# Tuning a minibinder against a Marinomonas protein

A methionine near the C-terminus of the target, a DUF2789 domain-containing protein from Marinomonas, sits in a hydrophobic patch bordered by charged side chains. A 73-residue minibinder faces this site with helices 1 and 3.

Target sequence: METQVHSINALFEQLGLDGTKRGIEKFVVASAPIPSHVNLWDAPIWTEAQATALKQMKADDADWSEVVDQLDVMLRA

Starting binder: MSEEEIRKEIILIIIEMFLILNEGGDEEKIHEKIEKIKKKLKEMKSPEEFERKLERILRIIKRREERRKRKSQ

Co-folded model of the target and the binder:
Amino acid sequence: METQVHSINALFEQLGLDGTKRGIEKFVVASAPIPSHVNLWDAPIWTEAQATALKQMKADDADWSEVVDQLDVMLRA
Amino acid sequence: MSEEEIRKEIILIIIEMFLILNEGGDEEKIHEKIEKIKKKLKEMKSPEEFERKLERILRIIKRREERRKRKSQ
């Protein structure tokens, strides 16, 4: 399965979440807004594994970092 | 329309826009989504918070589009 594209869909699948458009919409509507003063990965909506993955993707890969920033904006909307 | 309903619509437009951007970024479709977000922000009673959020969104889009522009040159 080709998942090398850095997309919100692929990010959700990396976190073990439903990566379809509908799955992304449901998660974000249910979870937003996260507290404005905490890092994305410190918000109380993640498991420890998910928080670790987000932090690592933000730090280690410029392409994933852009997608993580997109998620951050969605969740603070 | 209530502010909660407007907020939900804005969230859905933002998600759709980033999905398009991630798939190669059709500039015309991205522009349409940005204009929809702007229109929805004008419908809100207190748009100042969303104007700051809109600025962040535009910065993300600009940064990604400049990366693509460099790759295509």

All structures and binding effects here, however plausible, are computed rather than measured. Each mutant is compared with the template, the best design so far. Residues belong to the binder unless marked as the target's.

## Mutant 1

Q: Would L21A, N22K and I57M disrupt binding to the target?

A: Yes, predicted binding is badly disrupted. On helix 1, N22 hydrogen-bonds to target Q70, whereas the longer K22 bonds to target N9. A21 loses a faint contact with target Q70, and M57 still rests on target V73. Releasing the glutamine may be the cost.

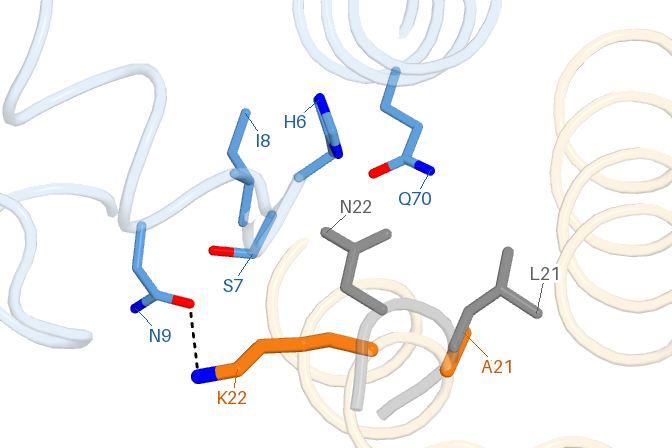
N22K and L21A near target S7, N9 and Q70, with old side chains gray, new ones orange and target residues blue. The close-ups each come from a single predicted structure, whose polar contacts are dashed; the discussion ignores those that don't recur across predictions.

## Mutant 2

Q: Can you tell whether F18I, L19Q and K53L improve or worsen binding?

A: Neither; the prediction looks neutral, so the template stays. On helix 1, I18 keeps target Q70 and M74 but trades target V73 for I8, while Q19 still meets target K21. On helix 3, L53 gives up a backbone hydrogen bond to target R76 but covers target V73, perhaps compensating.

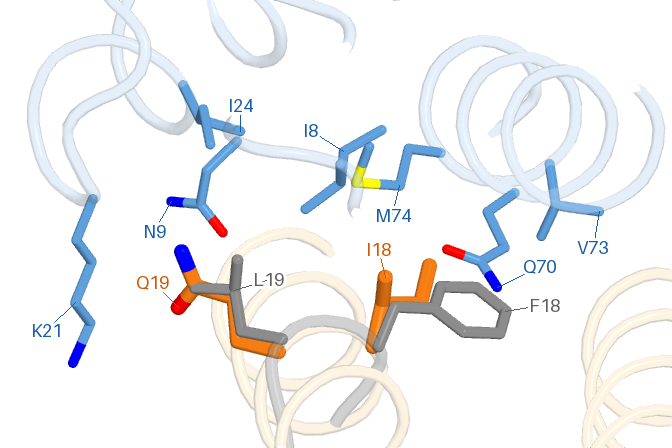
F18I and L19Q near target I8, K21, V73 and M74.

## Mutant 3

Q: Determine whether binding rises after I14L, L19I and R64Y.

A: Yes, predicted binding rises sharply, and this mutant becomes the template. L14 settles against target M74, which I14 only grazes, and I19 keeps target K21. Y64 exchanges a salt bridge with target E66 for a hydrogen bond to the backbone of target H6. Elsewhere, N22 gains a backbone bond to target I8, and R63 pairs with target D69. Snugger packing and new polar links plausibly share the credit.

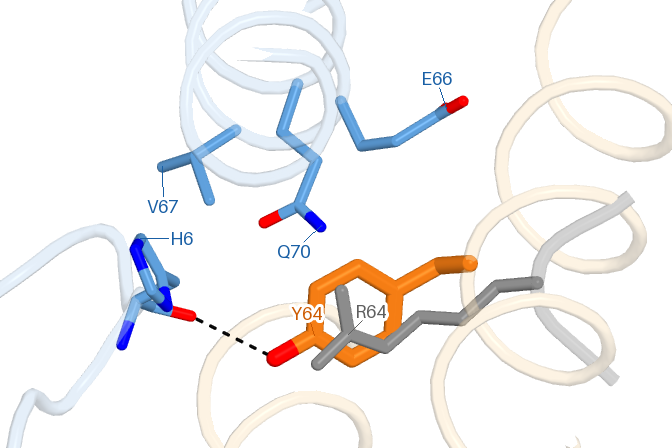
R64Y near target H6, E66 and Q70.

## Mutant 4

Q: Would L14M, I15V and I19Y disrupt binding?

A: Yes, modelled binding weakens. Along helix 1, M14 adds target V73, and Y19 spreads over target I8, N9, T20 and I24 while bonding to the backbone of target G19. The shorter V15 loses target V28. That gap may matter, but the contacts do not clearly explain the decline.

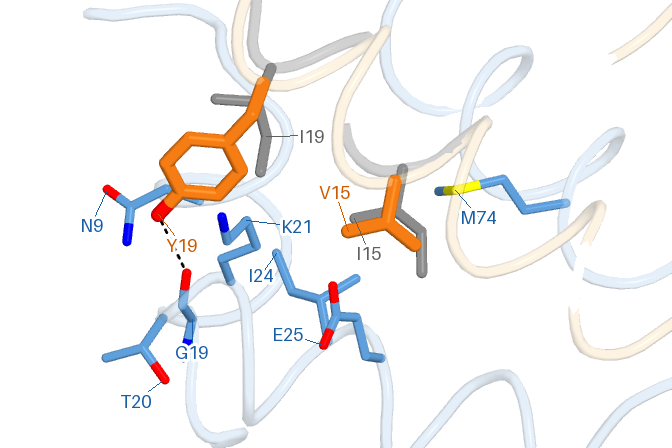
I15V and I19Y near target G19, K21, I24 and M74.

## Mutant 5

Q: Do K8V, I11W and N22H improve or worsen binding?

A: They greatly worsen predicted binding. V8 lets go of target V29, while the bulky W11 extends to target V29, A32 and P33. H22 keeps target Q70 but moves its backbone bond from target I8 to H6, and Y64 loses its own bond there. The new rings may disturb how helix 1 sits.

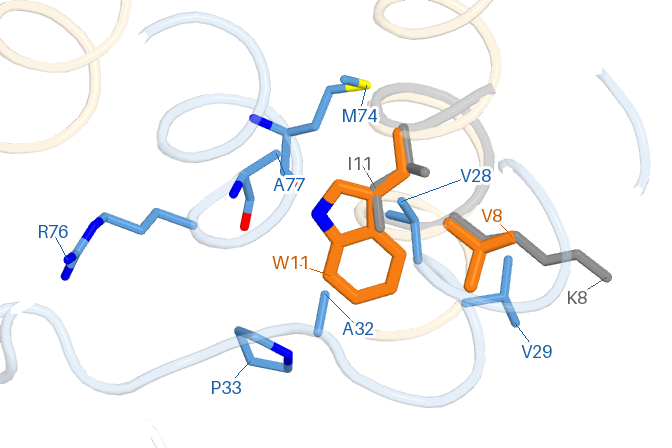
I11W and K8V near target V28, V29, P33 and A77.

## Mutant 6

Q: Determine whether binding rises after R7D, L12R and F18Q.

A: No, predicted binding falls steeply, and no reliable complex emerges. In the template, R7 bonds to the backbone of target A77, L12 leans on target E25, and F18 covers target Q70, V73 and M74. An acid near the target's C-terminus and a polar amide on its hydrophobic patch are both plausible liabilities.

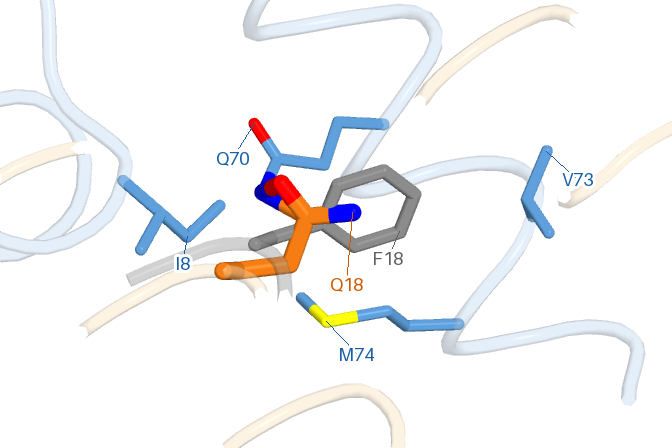
F18Q near target I8, Q70, V73 and M74.

## Mutant 7

Q: Would R7Q, R56K and K71R disrupt binding?

A: Yes, binding is predicted to suffer. Q7 loses arginine's packing on target P33 and its bond to target A77. On helix 3, K56 and R71 preserve salt bridges to target D72 and D63 respectively, making position 7 the likeliest cause.

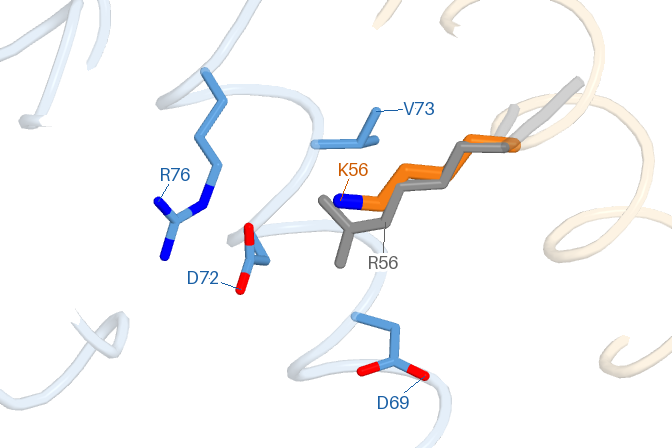
R56K near target D72, V73 and R76.

## Mutant 8

Q: Can you tell whether E16Y, F18Y and R67Y improve or worsen binding?

A: They worsen computed binding severely, leaving the binder's placement uncertain. In the template, E16 only brushes target K21, while R67 pairs with target D63, a salt bridge tyrosine cannot make. Y18 would also bring a hydroxyl toward target V73 and M74, where burying it could be costly.

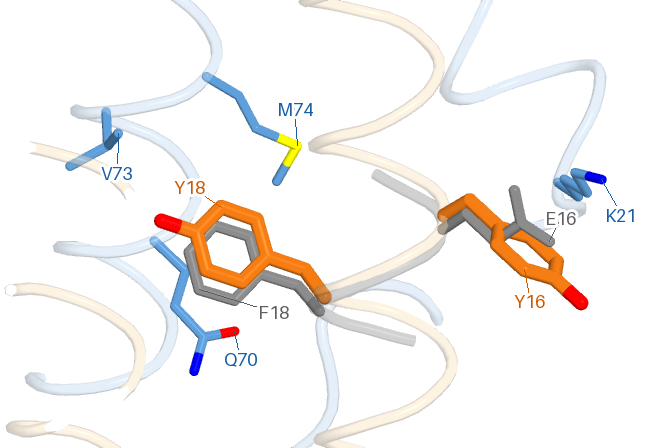
F18Y and E16Y near target K21, Q70, V73 and M74.

## Mutant 9

Q: Determine whether binding rises after L14D, I57W and R67F.

A: No, expected binding plunges, with no dependable bound arrangement. D14 puts a charge where leucine meets target M74, W57 adds bulk near target V73, and F67 cannot pair with target D63. Any could contribute, though stripping water from aspartate is especially expensive.

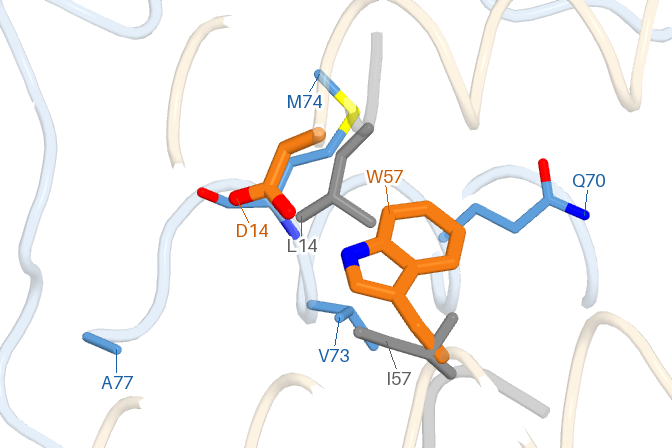
I57W and L14D near target V73, M74 and A77.

## Mutant 10

Q: Would F18I, I19M and R56H disrupt binding?

A: Yes, the predicted disruption is large. H56 loses arginine's salt bridge to target D72 and its packing on target V73, and R63 parts from target D69. I18 again trades target V73 for I8, while M19 keeps target K21. Since neutral mutant 2 also carries F18I, suspicion falls on H56, or on having I18 without L53.

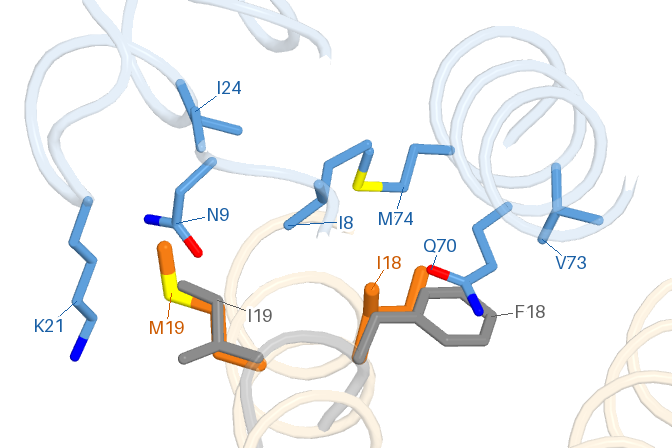
F18I and I19M near target I8, K21, V73 and M74.

## Mutant 11

Q: Do R7Y, E16L and F18Y improve or worsen binding?

A: They worsen it greatly in the prediction, which cannot place the binder reliably. Helix 1 loses the arginine that holds target P33 and A77, and the acid near target K21. F18Y also appears in mutant 8, which casts doubt on its hydroxyl without isolating it.

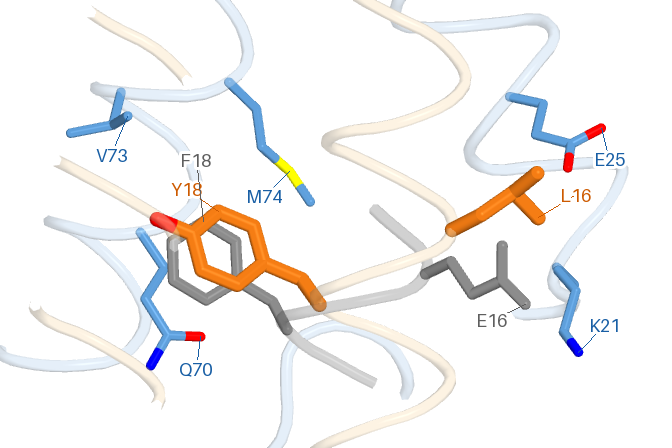
F18Y and E16L near target K21, E25, V73 and M74.

## Mutant 12

Q: Determine whether binding rises after L12F, R63N and R67K.

A: No, modelled binding falls. The short, neutral N63 loses salt bridges to target E66 and D69, while K67 switches its pairing from target D63 to E66. F12 adds target V29, apparently too little to offset the poorer charge match on helix 3.

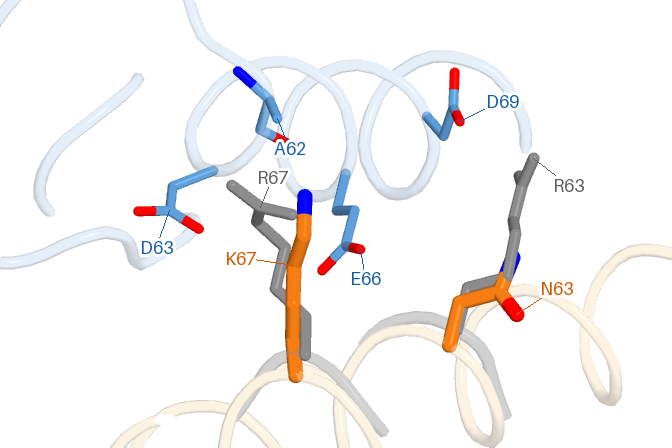
R67K and R63N near target A62, D63, E66 and D69.

## Mutant 13

Q: Would L14Y, N22L and I57M disrupt binding?

A: Yes, predicted binding is heavily disrupted, and no trustworthy complex forms. Leucine cannot reproduce the hydrogen bonds from N22 to target I8 and Q70, and Y14 may crowd target M74. I57 only skims target V73 in the template, so its change seems less important.

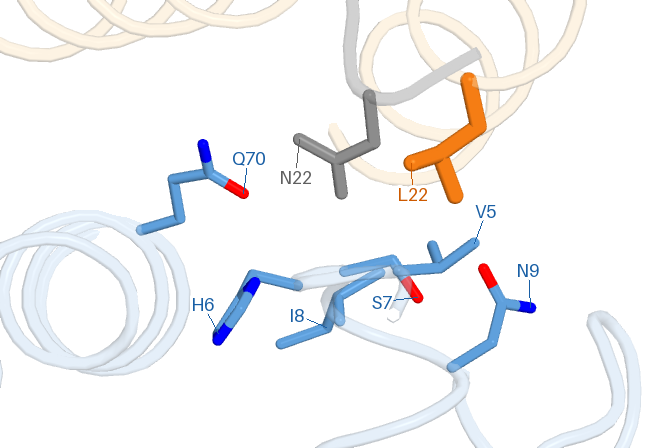
N22L near target S7, I8 and Q70.

## Mutant 14

Q: Can you tell whether K53Q, I60Q and R67H improve or worsen binding?

A: They worsen predicted binding. On helix 3, Q53 remains marginal, and Q60 gains hydrogen bonds to target E66 but sets a polar side chain against target V73. H67 replaces the salt bridge to target D63 with a hydrogen bond, and R56 stops packing against target D72 and V73. The new bonds seem not to repay these losses.

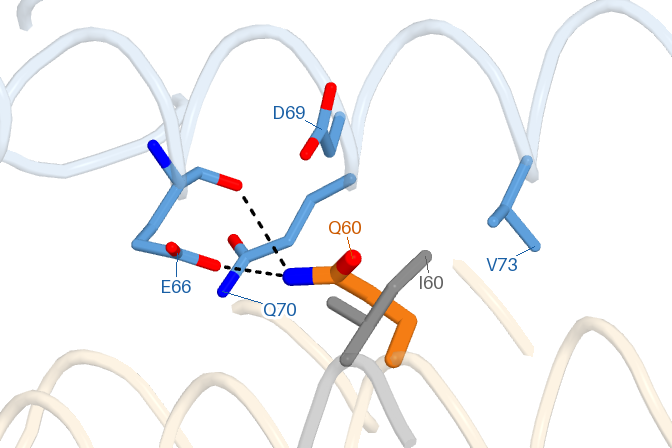
I60Q near target E66, D69, Q70 and V73.

## Mutant 15

Q: Determine whether binding rises after R7K, N22D and R67H.

A: No, computed binding falls sharply. D22 keeps the backbone bond to target I8 but loses target Q70, perhaps because aspartate lacks asparagine's hydrogen-bond donor. K7 scarcely reaches target A77, and H67 again forfeits the salt bridge to target D63.

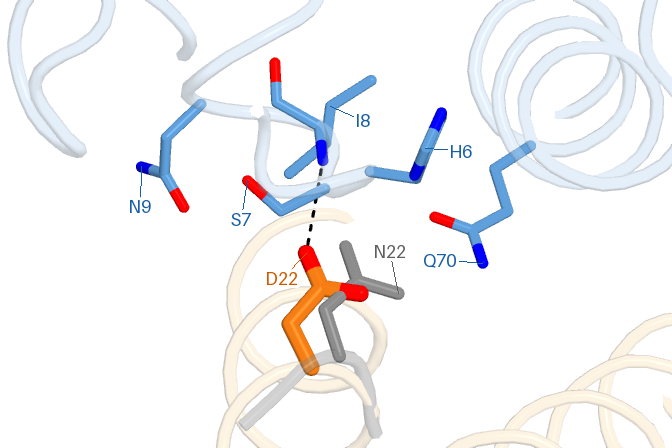
N22D near target S7, I8 and Q70.

## Mutant 16

Q: Would K8E, L21V and K53L disrupt binding?

A: No, they enhance predicted binding, and this mutant becomes the template. L53 lies against target V73 and R76, where lysine makes little contact. E8 still meets target V29, and V21 stays peripheral. L14 gains target V73, although I15 loses target V28, L12 leaves target E25, and Y64 drops its bond to target H6. Better hydrophobic cover may explain the gain, but K53L also occurs in neutral mutant 2, so context probably matters.

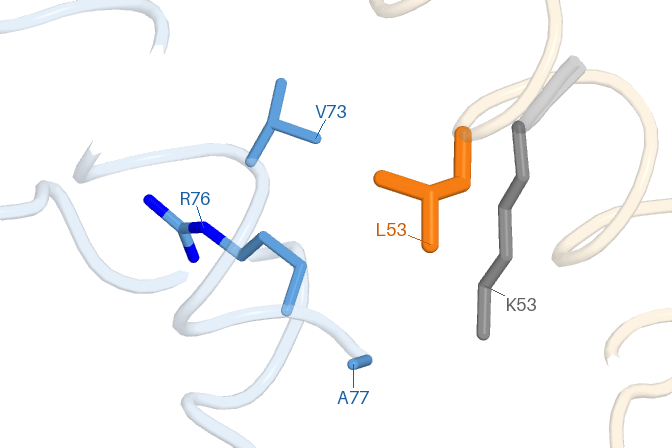
K53L near target V73, R76 and A77.

## What this target wants

The best design overall is mutant 16, predicted to bind far better than the start. It carries K8E, I14L, L19I, L21V, K53L and R64Y.

Final binder: MSEEEIREEIILILIEMFIIVNEGGDEEKIHEKIEKIKKKLKEMKSPEEFERLLERILRIIKRYEERRKRKSQ

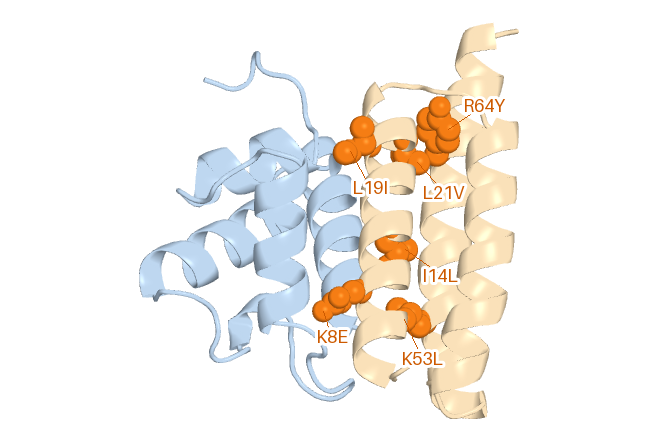
The final complex, with the target pale blue, the binder pale orange and side chains that differ from the start as orange spheres.

Because the changes come in groups, preferences at single positions are inferences. The predictions favor hydrophobic cover over target V73 and M74, supplied by L14, I15 and F18 on helix 1 and L53, I57 and I60 on helix 3. I11 extends this surface to target V28 and V29.

Around that core, they favor asparagine at 22, whose amide links the backbone of target I8 to target Q70. Arginine suits position 7, near target P33 and A77, and positions 56, 63 and 67, facing the acidic stripe of target E66, D69 and D72.

The predictions discourage replacing N22, placing aspartate or tyrosine at 14, placing glutamine or tyrosine at 18, and giving up those arginines. Mutants that add contacts through larger rings at 11, 12 or 19 also fare worse, so the favored binder has a snug nonpolar core with well-matched polar partners at its edges.